Q: The target is the deazaflavin-dependent nitroreductase from Actinomycetes, with this sequence: MIVHQVGAVTAIAASKAGQPELPGWYHNLRAHPDTTIEVGPDRREVHARIATDAERAALWPGFVAIFPAFDLYQRAIGTRPIPIVILEPR

The starting minibinder is: PLALLQSQYNELRGIKNELARLRDAGDRAAIRQKAPAVRRTLQSVAEKMVAVVYAVRPSNLSKQERRDIKDALDRAQDQIQRILAILLQ

The two are predicted to dock like this:
């Protein structure tokens, strides 16, 4: 998963490249949002939630800056926005 | 399209393995030196993956052929994400 960090905020884009389906891990995090992630050498206890539309709009340019192909994926998917999952410390 | 995706996956695996060795050795300078070329390769591979997504939409592929392509796309994307995670550490 591609992780985008701004301060304490960690976020992940939920795409299967340009395919219309959402990735299996997205469904798993939706079902079990309290989990542990690894960021480099660190393990963090997090709560996963879906970014609001406003939060997604604010975060998306950062994902594209990291990996410009996210715009290609979004175009291939069409109107369904690629969800951003926010991982909050818990 | 399947053969292309499998070839791209193998290239990505090689890149990921090399970067993982450098990460495990603590050689962040070598990773930073390689990062621009690696990022260009990731972009090129992602462009090919998207081209495959578009190409298979109108095609007369069997259900199994479509599944094989989707699995190959998923494997390639997984390697891209692993590579990016190393670059961003």
């Amino acid at each position: 998963m591609i992780v985008h960090q701004v301060g304490a905020v960690t976020a992940i884009a939920a795409s299967k490249a340009g395919q219309p389906e959402l990735p299996g891990w997205y469904h798993n995090l939706r079902a079990h949002p309290d989990t542990t992630i690894e960021v480099g050498p660190d393990r963090r206890e997090v709560h996963a939630r879906i970014a609001t539309d406003a939060e997604r709009a604010a975060l998306w340019p950062g994902f594209v800056a990291i990996f410009p192909a996210f715009d290609l994926y979004q175009r291939a998917i069409g109107t369904r926005p690629i969800p951003i999952v926010i991982l909050e410390p818990r | 399209p399947l053969a292309l995706l499998q070839s791209q996956y193998n290239e990505l695996r090689g890149i990921k393995n090399e970067l993982a060795r450098l990460r495990d050795a603590g050689d962040r300078a070598a990773i930073r030196q390689k990062a621009p070329a690696v990022r260009r390769t990731l972009q090129s591979v992602a462009e090919k993956m998207v081209a495959v997504v578009y190409a298979v939409r109108p095609s007369n592929l069997s259900k199994q052929e479509r599944r094989d392509i989707k699995d190959a796309l998923d494997r390639a994307q997984d390697q891209i994400q692993r590579i990016l995670a190393i670059l961003l550490q």

A: All structures and binding effects here are predictions from computer-generated models of the complex, not measurements.

Q: Take Leu42Tyr/Leu84Ala/Leu88Glu. Binder Leu42 in helix 2 grazes target Phe67, while in helix 3 Leu84 rests on that ring and Leu88 on target Ile66. Does this mutant gain or lose predicted affinity?

A: It loses a great deal. Tyr42 packs against Phe67, but Ala84 has no steady contact, Glu88 only brushes target His4 and Ile66, and binder Arg39 loses its hydrogen bond to the Ile66 backbone. Stripping two leucines from a hydrophobic patch probably costs more than the scattered new packing returns.

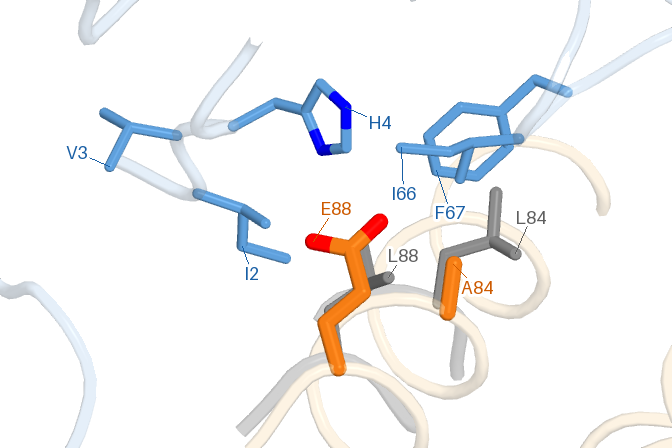
Leu84Ala and Leu88Glu near target Ile66 and Phe67, with old side chains gray, new ones orange and target residues blue. These views use one predicted model apiece and draw its polar contacts as dashes; the text goes by what most predictions agree on, which may be fewer bonds.

Q: In the starting binder, Tyr54 lies against target Ala76, Asp74 forms a salt bridge with target Lys16 and a hydrogen bond with Gln19, and Leu84 meets Phe67. Is Tyr54Asn/Asp74Glu/Leu84Ala neutral for binding?

A: No, it is predicted to be highly detrimental, and no reliable binding arrangement emerges. Shrinking two packing residues could explain that, though the longer acid may also contribute.

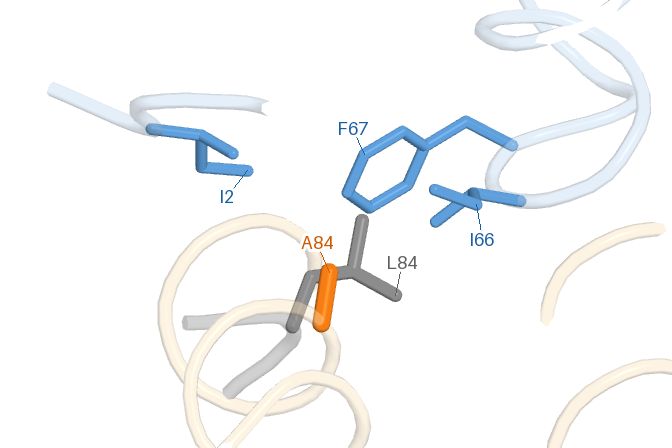
Leu84Ala beside target Ile2, Ile66 and Phe67.

Q: Suppose Arg39Tyr/Ala46Leu/Val53Glu is introduced along helix 2. Arg39 bonds to the target's Ile66 backbone, Ala46 sits against its Phe67 and Tyr73, and Val53 against its Gly18. What happens?

A: Binding is expected to weaken sharply, and the model cannot place the binder with confidence. Leucine may crowd the aromatic rings, and glutamate puts charge at a nonpolar contact, but the effects cannot be separated.

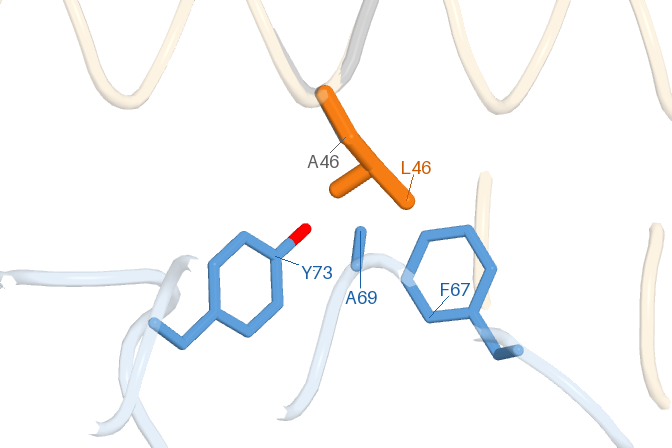
Ala46Leu near target Phe67 and Tyr73, with the mutant overlaid on the earlier design's pose.

Q: Binder Gln81, in helix 3, packs against target Ile2. What does Gln81Asp do to target engagement?

A: Predicted engagement is stronger, making this the best design so far. Asp81 keeps the Ile2 contact, adds packing on target Met1 and hydrogen-bonds to its backbone. A short carboxylate seems well placed to accept a bond from the start of the target chain.

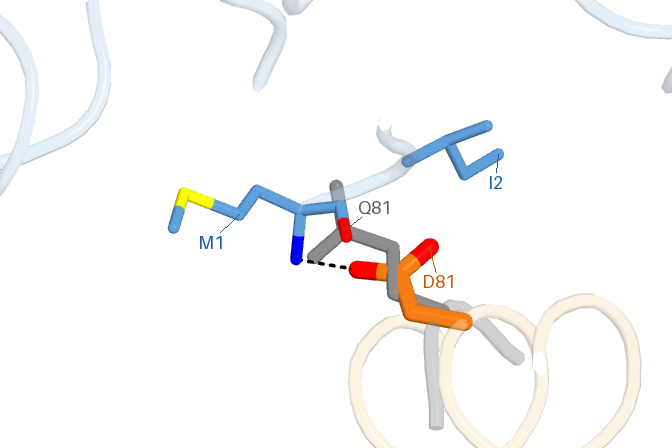
Gln81Asp beside target Met1 and Ile2.

Q: On that design, is Ala46Gly/Glu47Ala/Met49Lys tolerated? Ala46 contacts target Phe67 and Tyr73, Glu47 skims target Leu72, and Met49 is just within reach of target Ala17 and Tyr73.

A: No, predicted affinity falls steeply, and the docking becomes uncertain. Glycine removes the methyl group facing the rings and can loosen a helix, while lysine brings charge near them. Either might be responsible.

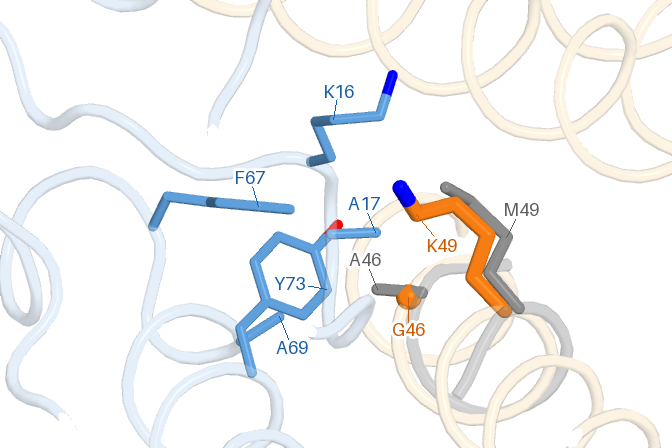
Ala46Gly and Met49Lys near target Ala17, Phe67 and Tyr73, superimposed on the earlier design's pose.

Q: How does Gln6Glu/Lys70Ser alter the interaction? Binder Gln6, in helix 1, has no stable target contact, and Lys70, in helix 3, now only grazes target Gln19.

A: The predicted interaction is essentially unaltered, so neither substitution is kept. Glu6 makes no contact either. Ser70 hydrogen-bonds to Gln19, while binder Gln43 loses its bond to the target's Ala69 backbone, so gain and loss may cancel.

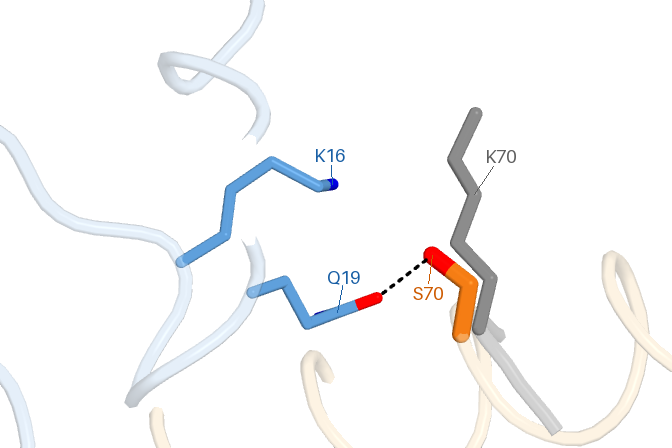
Lys70Ser near target Lys16 and Gln19.

Q: Does Ala46Val/Glu47Phe/Lys70Arg gain or lose affinity against the best design so far? Ala46 faces target Phe67 and Tyr73, and Glu47 and Lys70 lightly touch target Leu72 and Gln19, respectively.

A: It loses heavily in the prediction, with no dependable pose. Leucine, glycine and valine at binder position 46 have now all appeared in much poorer mutants. That suggests a space sized for alanine, although each came with other changes.

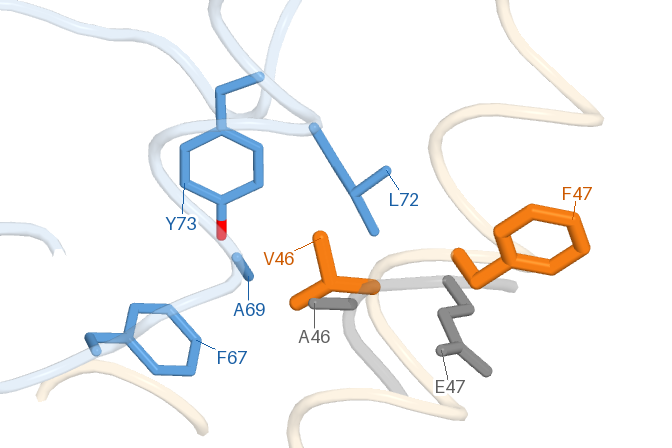
Ala46Val and Glu47Phe near target Phe67, Leu72 and Tyr73.

Q: Is Tyr54Phe/Arg57Val/Gln77Asn a neutral change? Binder Tyr54 packs on target Ala76, Arg57 bonds to that residue's backbone, and Gln77 both packs against and hydrogen-bonds to target Tyr73.

A: No, it is computed to be very detrimental, and the binder finds no convincing position. Valine's side chain cannot replace arginine's hydrogen bond, and asparagine may be too short to reach Tyr73, so polar anchors on both helices could be lost.

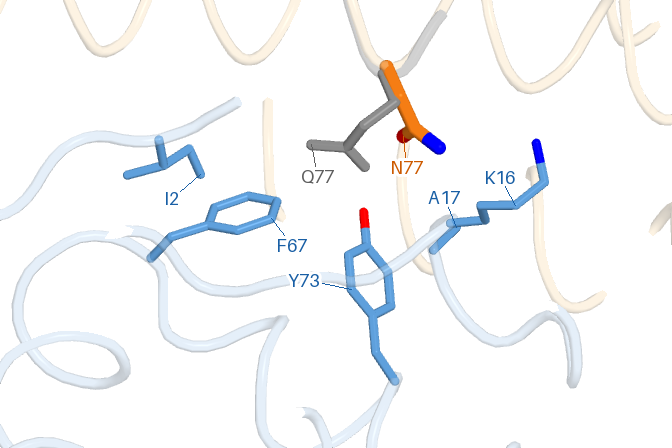
Gln77Asn near target Phe67 and Tyr73, shown on the earlier design's pose.

Q: Binder Leu73, in helix 3, leans on target Gln19. Suppose it is changed by Leu73Ile?

A: Predicted binding hardly changes, and leucine stays. Ile73 also packs on Gln19, now joined by binder Lys70. This contact seems to accept either shape of medium-sized aliphatic side chain.

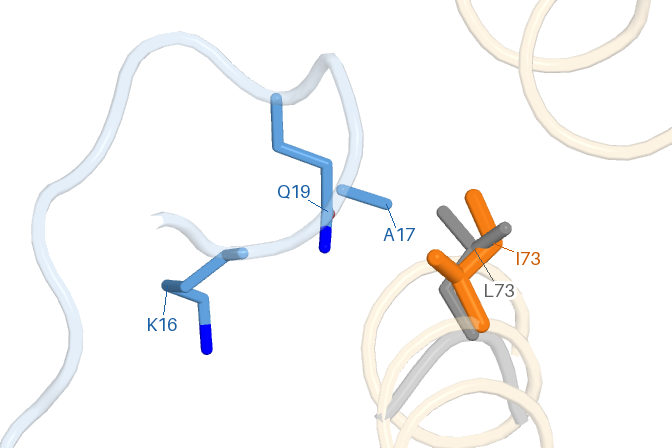
Leu73Ile near target Lys16, Ala17 and Gln19.

Q: What follows from Arg39Asn/Glu47Tyr/Asp81His? Arg39 bonds to the target backbone at Ile66, Glu47 brushes target Leu72, and Asp81 bonds to Met1 while packing on Met1 and Ile2.

A: Engagement is expected to be much weaker. Tyr47 packs on Leu72, but Asn39 makes no lasting contact and His81 retains only Ile2. The added packing apparently cannot make up for the lost bonds to the target backbone.

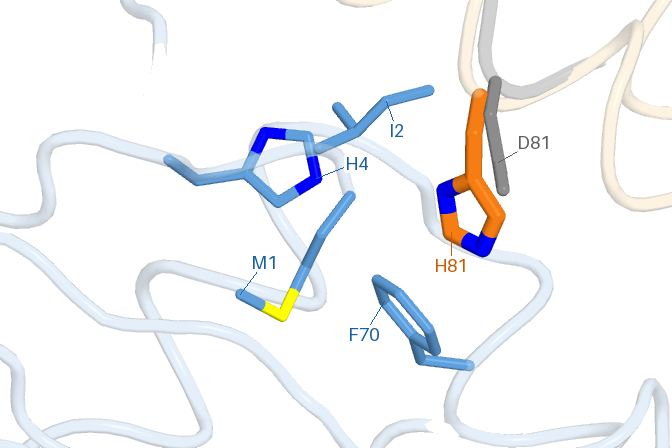
Asp81His beside target Met1, Ile2 and His4.

Q: Binder Glu11, in helix 1, has no steady contact with the target. Is Glu11Arg tolerated?

A: Yes, with predicted affinity about unchanged, and it is not carried forward. Arg11 also stays clear of the target, which probably explains why reversing the charge matters so little.

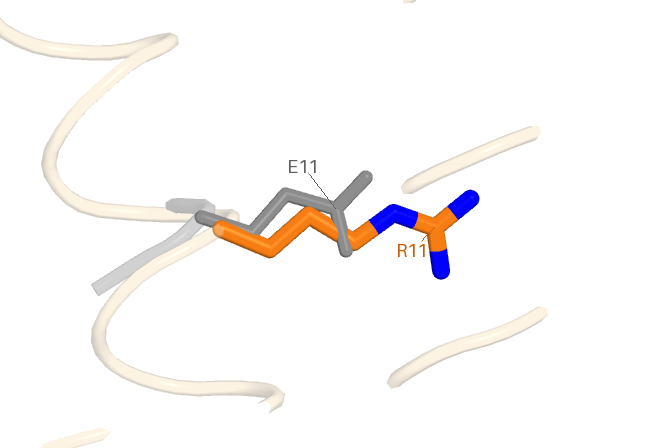
Glu11Arg, with no target residue near enough to be drawn.

Q: How does Ala72Gly/Leu84Ile/Leu88Gln, all in helix 3, alter the interaction? Ala72 is off the interface, Leu84 now packs on target Ile2 and Phe67, and Leu88 only skims target Ile66.

A: The modelled interaction is enhanced, and all three substitutions join Asp81 in the best design so far. Gly72 contacts no target residue, Ile84 preserves the packing, and Gln88 hydrogen-bonds to the backbone of target Val3. Trading a marginal nonpolar contact for that bond is a plausible reason, though no mutant isolates it.

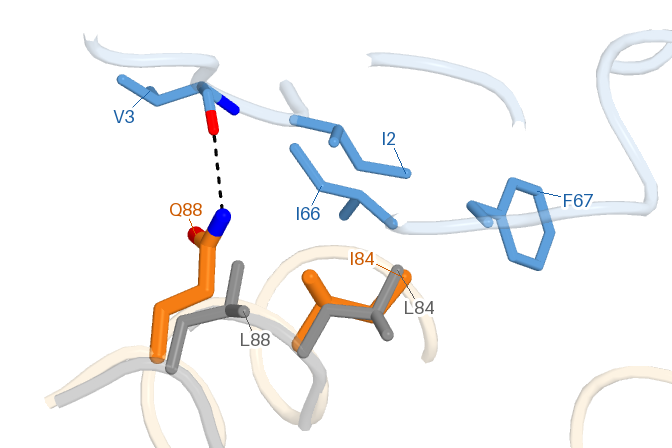
Leu84Ile and Leu88Gln near target Ile2, Val3, Ile66 and Phe67.

Q: Binder Gln77 bonds to and packs against target Tyr73, and Asp81 holds target Met1 and Ile2. Does Gln77Ile/Asp81Glu gain or lose affinity?

A: It loses much of its predicted affinity. Glu81 makes the same contacts as aspartate, but Ile77 leaves Tyr73 and packs on target Lys16 and Ala17. Suspicion therefore falls on position 77, where isoleucine offers the tyrosine's hydroxyl no partner.

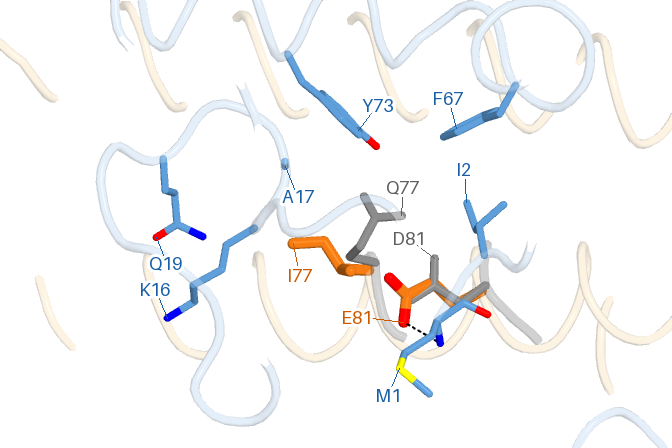
Gln77Ile and Asp81Glu near target Met1, Ile2, Lys16, Ala17 and Tyr73.

Q: Is Leu42Phe/Lys70Tyr/Asp74Glu neutral? Binder Leu42 and Lys70 make only glancing contact with target Phe67 and Gln19, respectively, and Asp74 pairs with target Lys16 and bonds to Gln19.

A: No, the prediction is strongly detrimental. Phe42 packs on Phe67, Tyr70 packs on Gln19, and Glu74 keeps the salt bridge. However, Glu74 lacks the Gln19 hydrogen bond, and binder Gln43 loses its bond to target Ala69. The bulkier residues may disturb the fit, though these contacts hardly explain so large a drop.

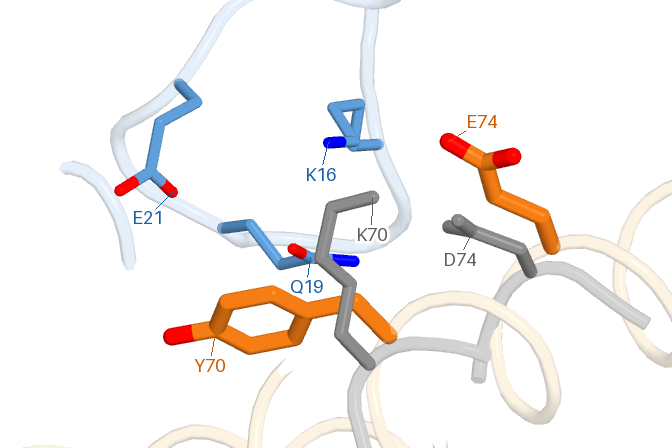
Lys70Tyr and Asp74Glu near target Lys16, Gln19 and Glu21.

Q: Suppose Leu42Ile is introduced, where the leucine just reaches target Phe67. What happens to binding?

A: The model shows little change, so Leu42 remains. Ile42 touches Phe67 just as lightly, and binder Gln43 picks up packing on target Ala69. A swap of equal size at a marginal contact probably has little to alter.

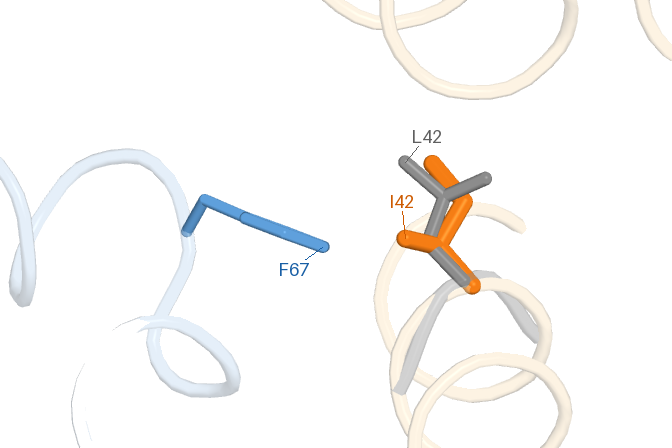
Leu42Ile beside target Phe67.

Q: Binder Val53 and Leu73 rest on neighboring target loop residues, Gly18 and Gln19. What is the consequence of Val53Phe/Leu73Trp?

A: Predicted engagement is far weaker, and no trustworthy complex forms in the model. Two large rings may simply not fit where the loop lies close to the helices.

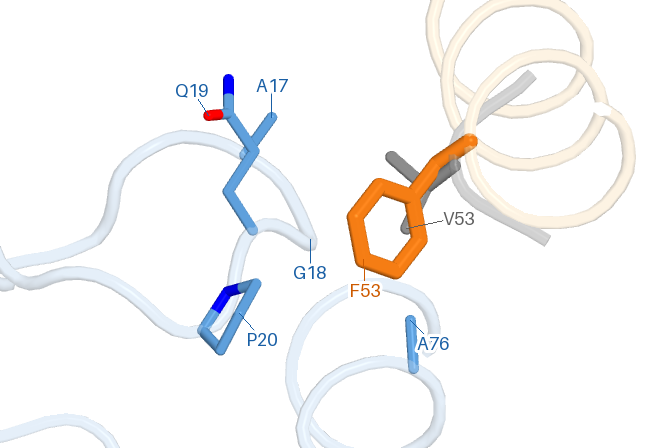
Val53Phe near target Ala17, Gly18, Gln19 and Pro20.

Q: Is Arg66Lys/Lys70Ser tolerated? Binder Arg66, in helix 3, has no regular target contact, and Lys70 brushes target Gln19.

A: Yes, and predicted affinity even improves, so this becomes the best design so far. Lys66 stays off the target, Ser70 bonds to Gln19, and binder Gln43 loses its bond to target Ala69. The same exchange accompanied no gain in Gln6Glu/Lys70Ser, so the contacts do not explain the difference. Lys66 or the intervening helix 3 substitutions may matter.

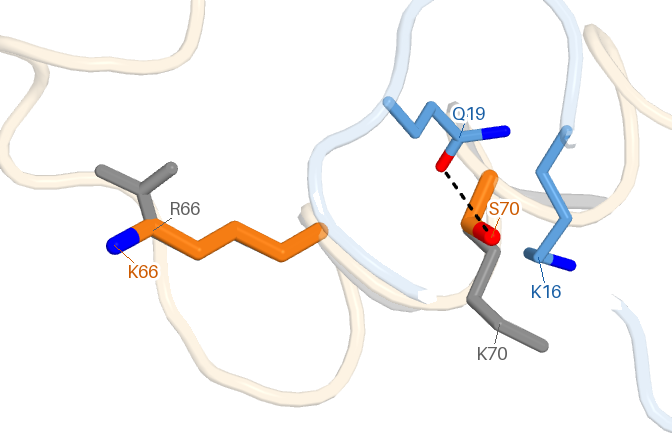
Lys70Ser and Arg66Lys, with target Lys16 and Gln19.

Q: How does Leu73Asn/Ile80Tyr alter the interaction? Binder Leu73 packs on target Gln19, and Ile80 on target Phe67.

A: The predicted interaction is greatly diminished, and the binder's placement is left in doubt. Asparagine gives up nonpolar surface, while tyrosine may be too large for the space beside Phe67.

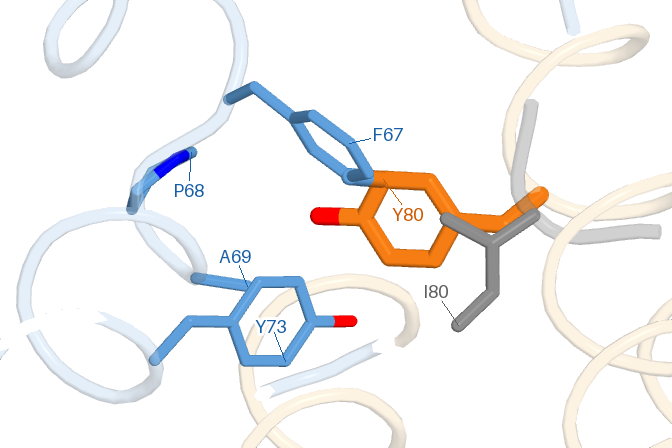
Ile80Tyr near target Phe67, Pro68, Ala69 and Tyr73.

Q: Which design is best overall?

A: The one carrying Arg66Lys/Lys70Ser/Ala72Gly/Gln81Asp/Leu84Ile/Leu88Gln, all in helix 3. It is predicted to bind far better than the starting design, with a confidently modelled interface. Its sequence is: PLALLQSQYNELRGIKNELARLRDAGDRAAIRQKAPAVRRTLQSVAEKMVAVVYAVRPSNLSKQEKRDISDGLDRAQDQIDRIIAILQQ

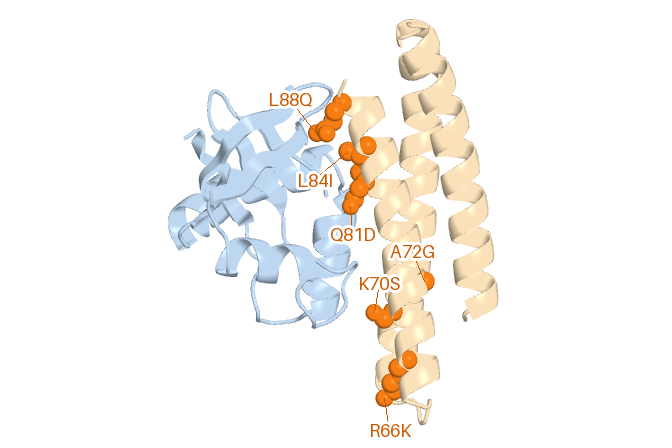
The final complex, with the target pale blue, the binder pale orange and side chains that differ from the start as orange spheres.

Q: What does this target want from a binder?

A: The predictions favor compact nonpolar side chains on the target's hydrophobic surface: binder Ala46 and Val50 around target Tyr73 and Leu72, and Ile80 and Ile84 on target Phe67. Binder Val53 and leucine or isoleucine at 73 suit the target's Gly18–Gln19 loop, while binder Tyr54 covers target Ala76.

Around that packing, they favor polar groups of the right reach. Binder Gln77 bonds to target Tyr73, Asp74 pairs with target Lys16, and Ser70 bonds to target Gln19. The target's backbone offers further holds: Ile66 for binder Arg39, Ala76 for Arg57, Met1 for Asp81 and Val3 for Gln88. Only Asp81 shows a predicted gain on its own.

They disfavor resizing binder Ala46, cutting position 84 to alanine, lengthening Asp74, replacing Gln77 or the anchoring arginines, and adding aromatic bulk at 42, 47, 53, 70, 73 or 80. Those warnings all come from combined substitutions, so each is tentative for any single position.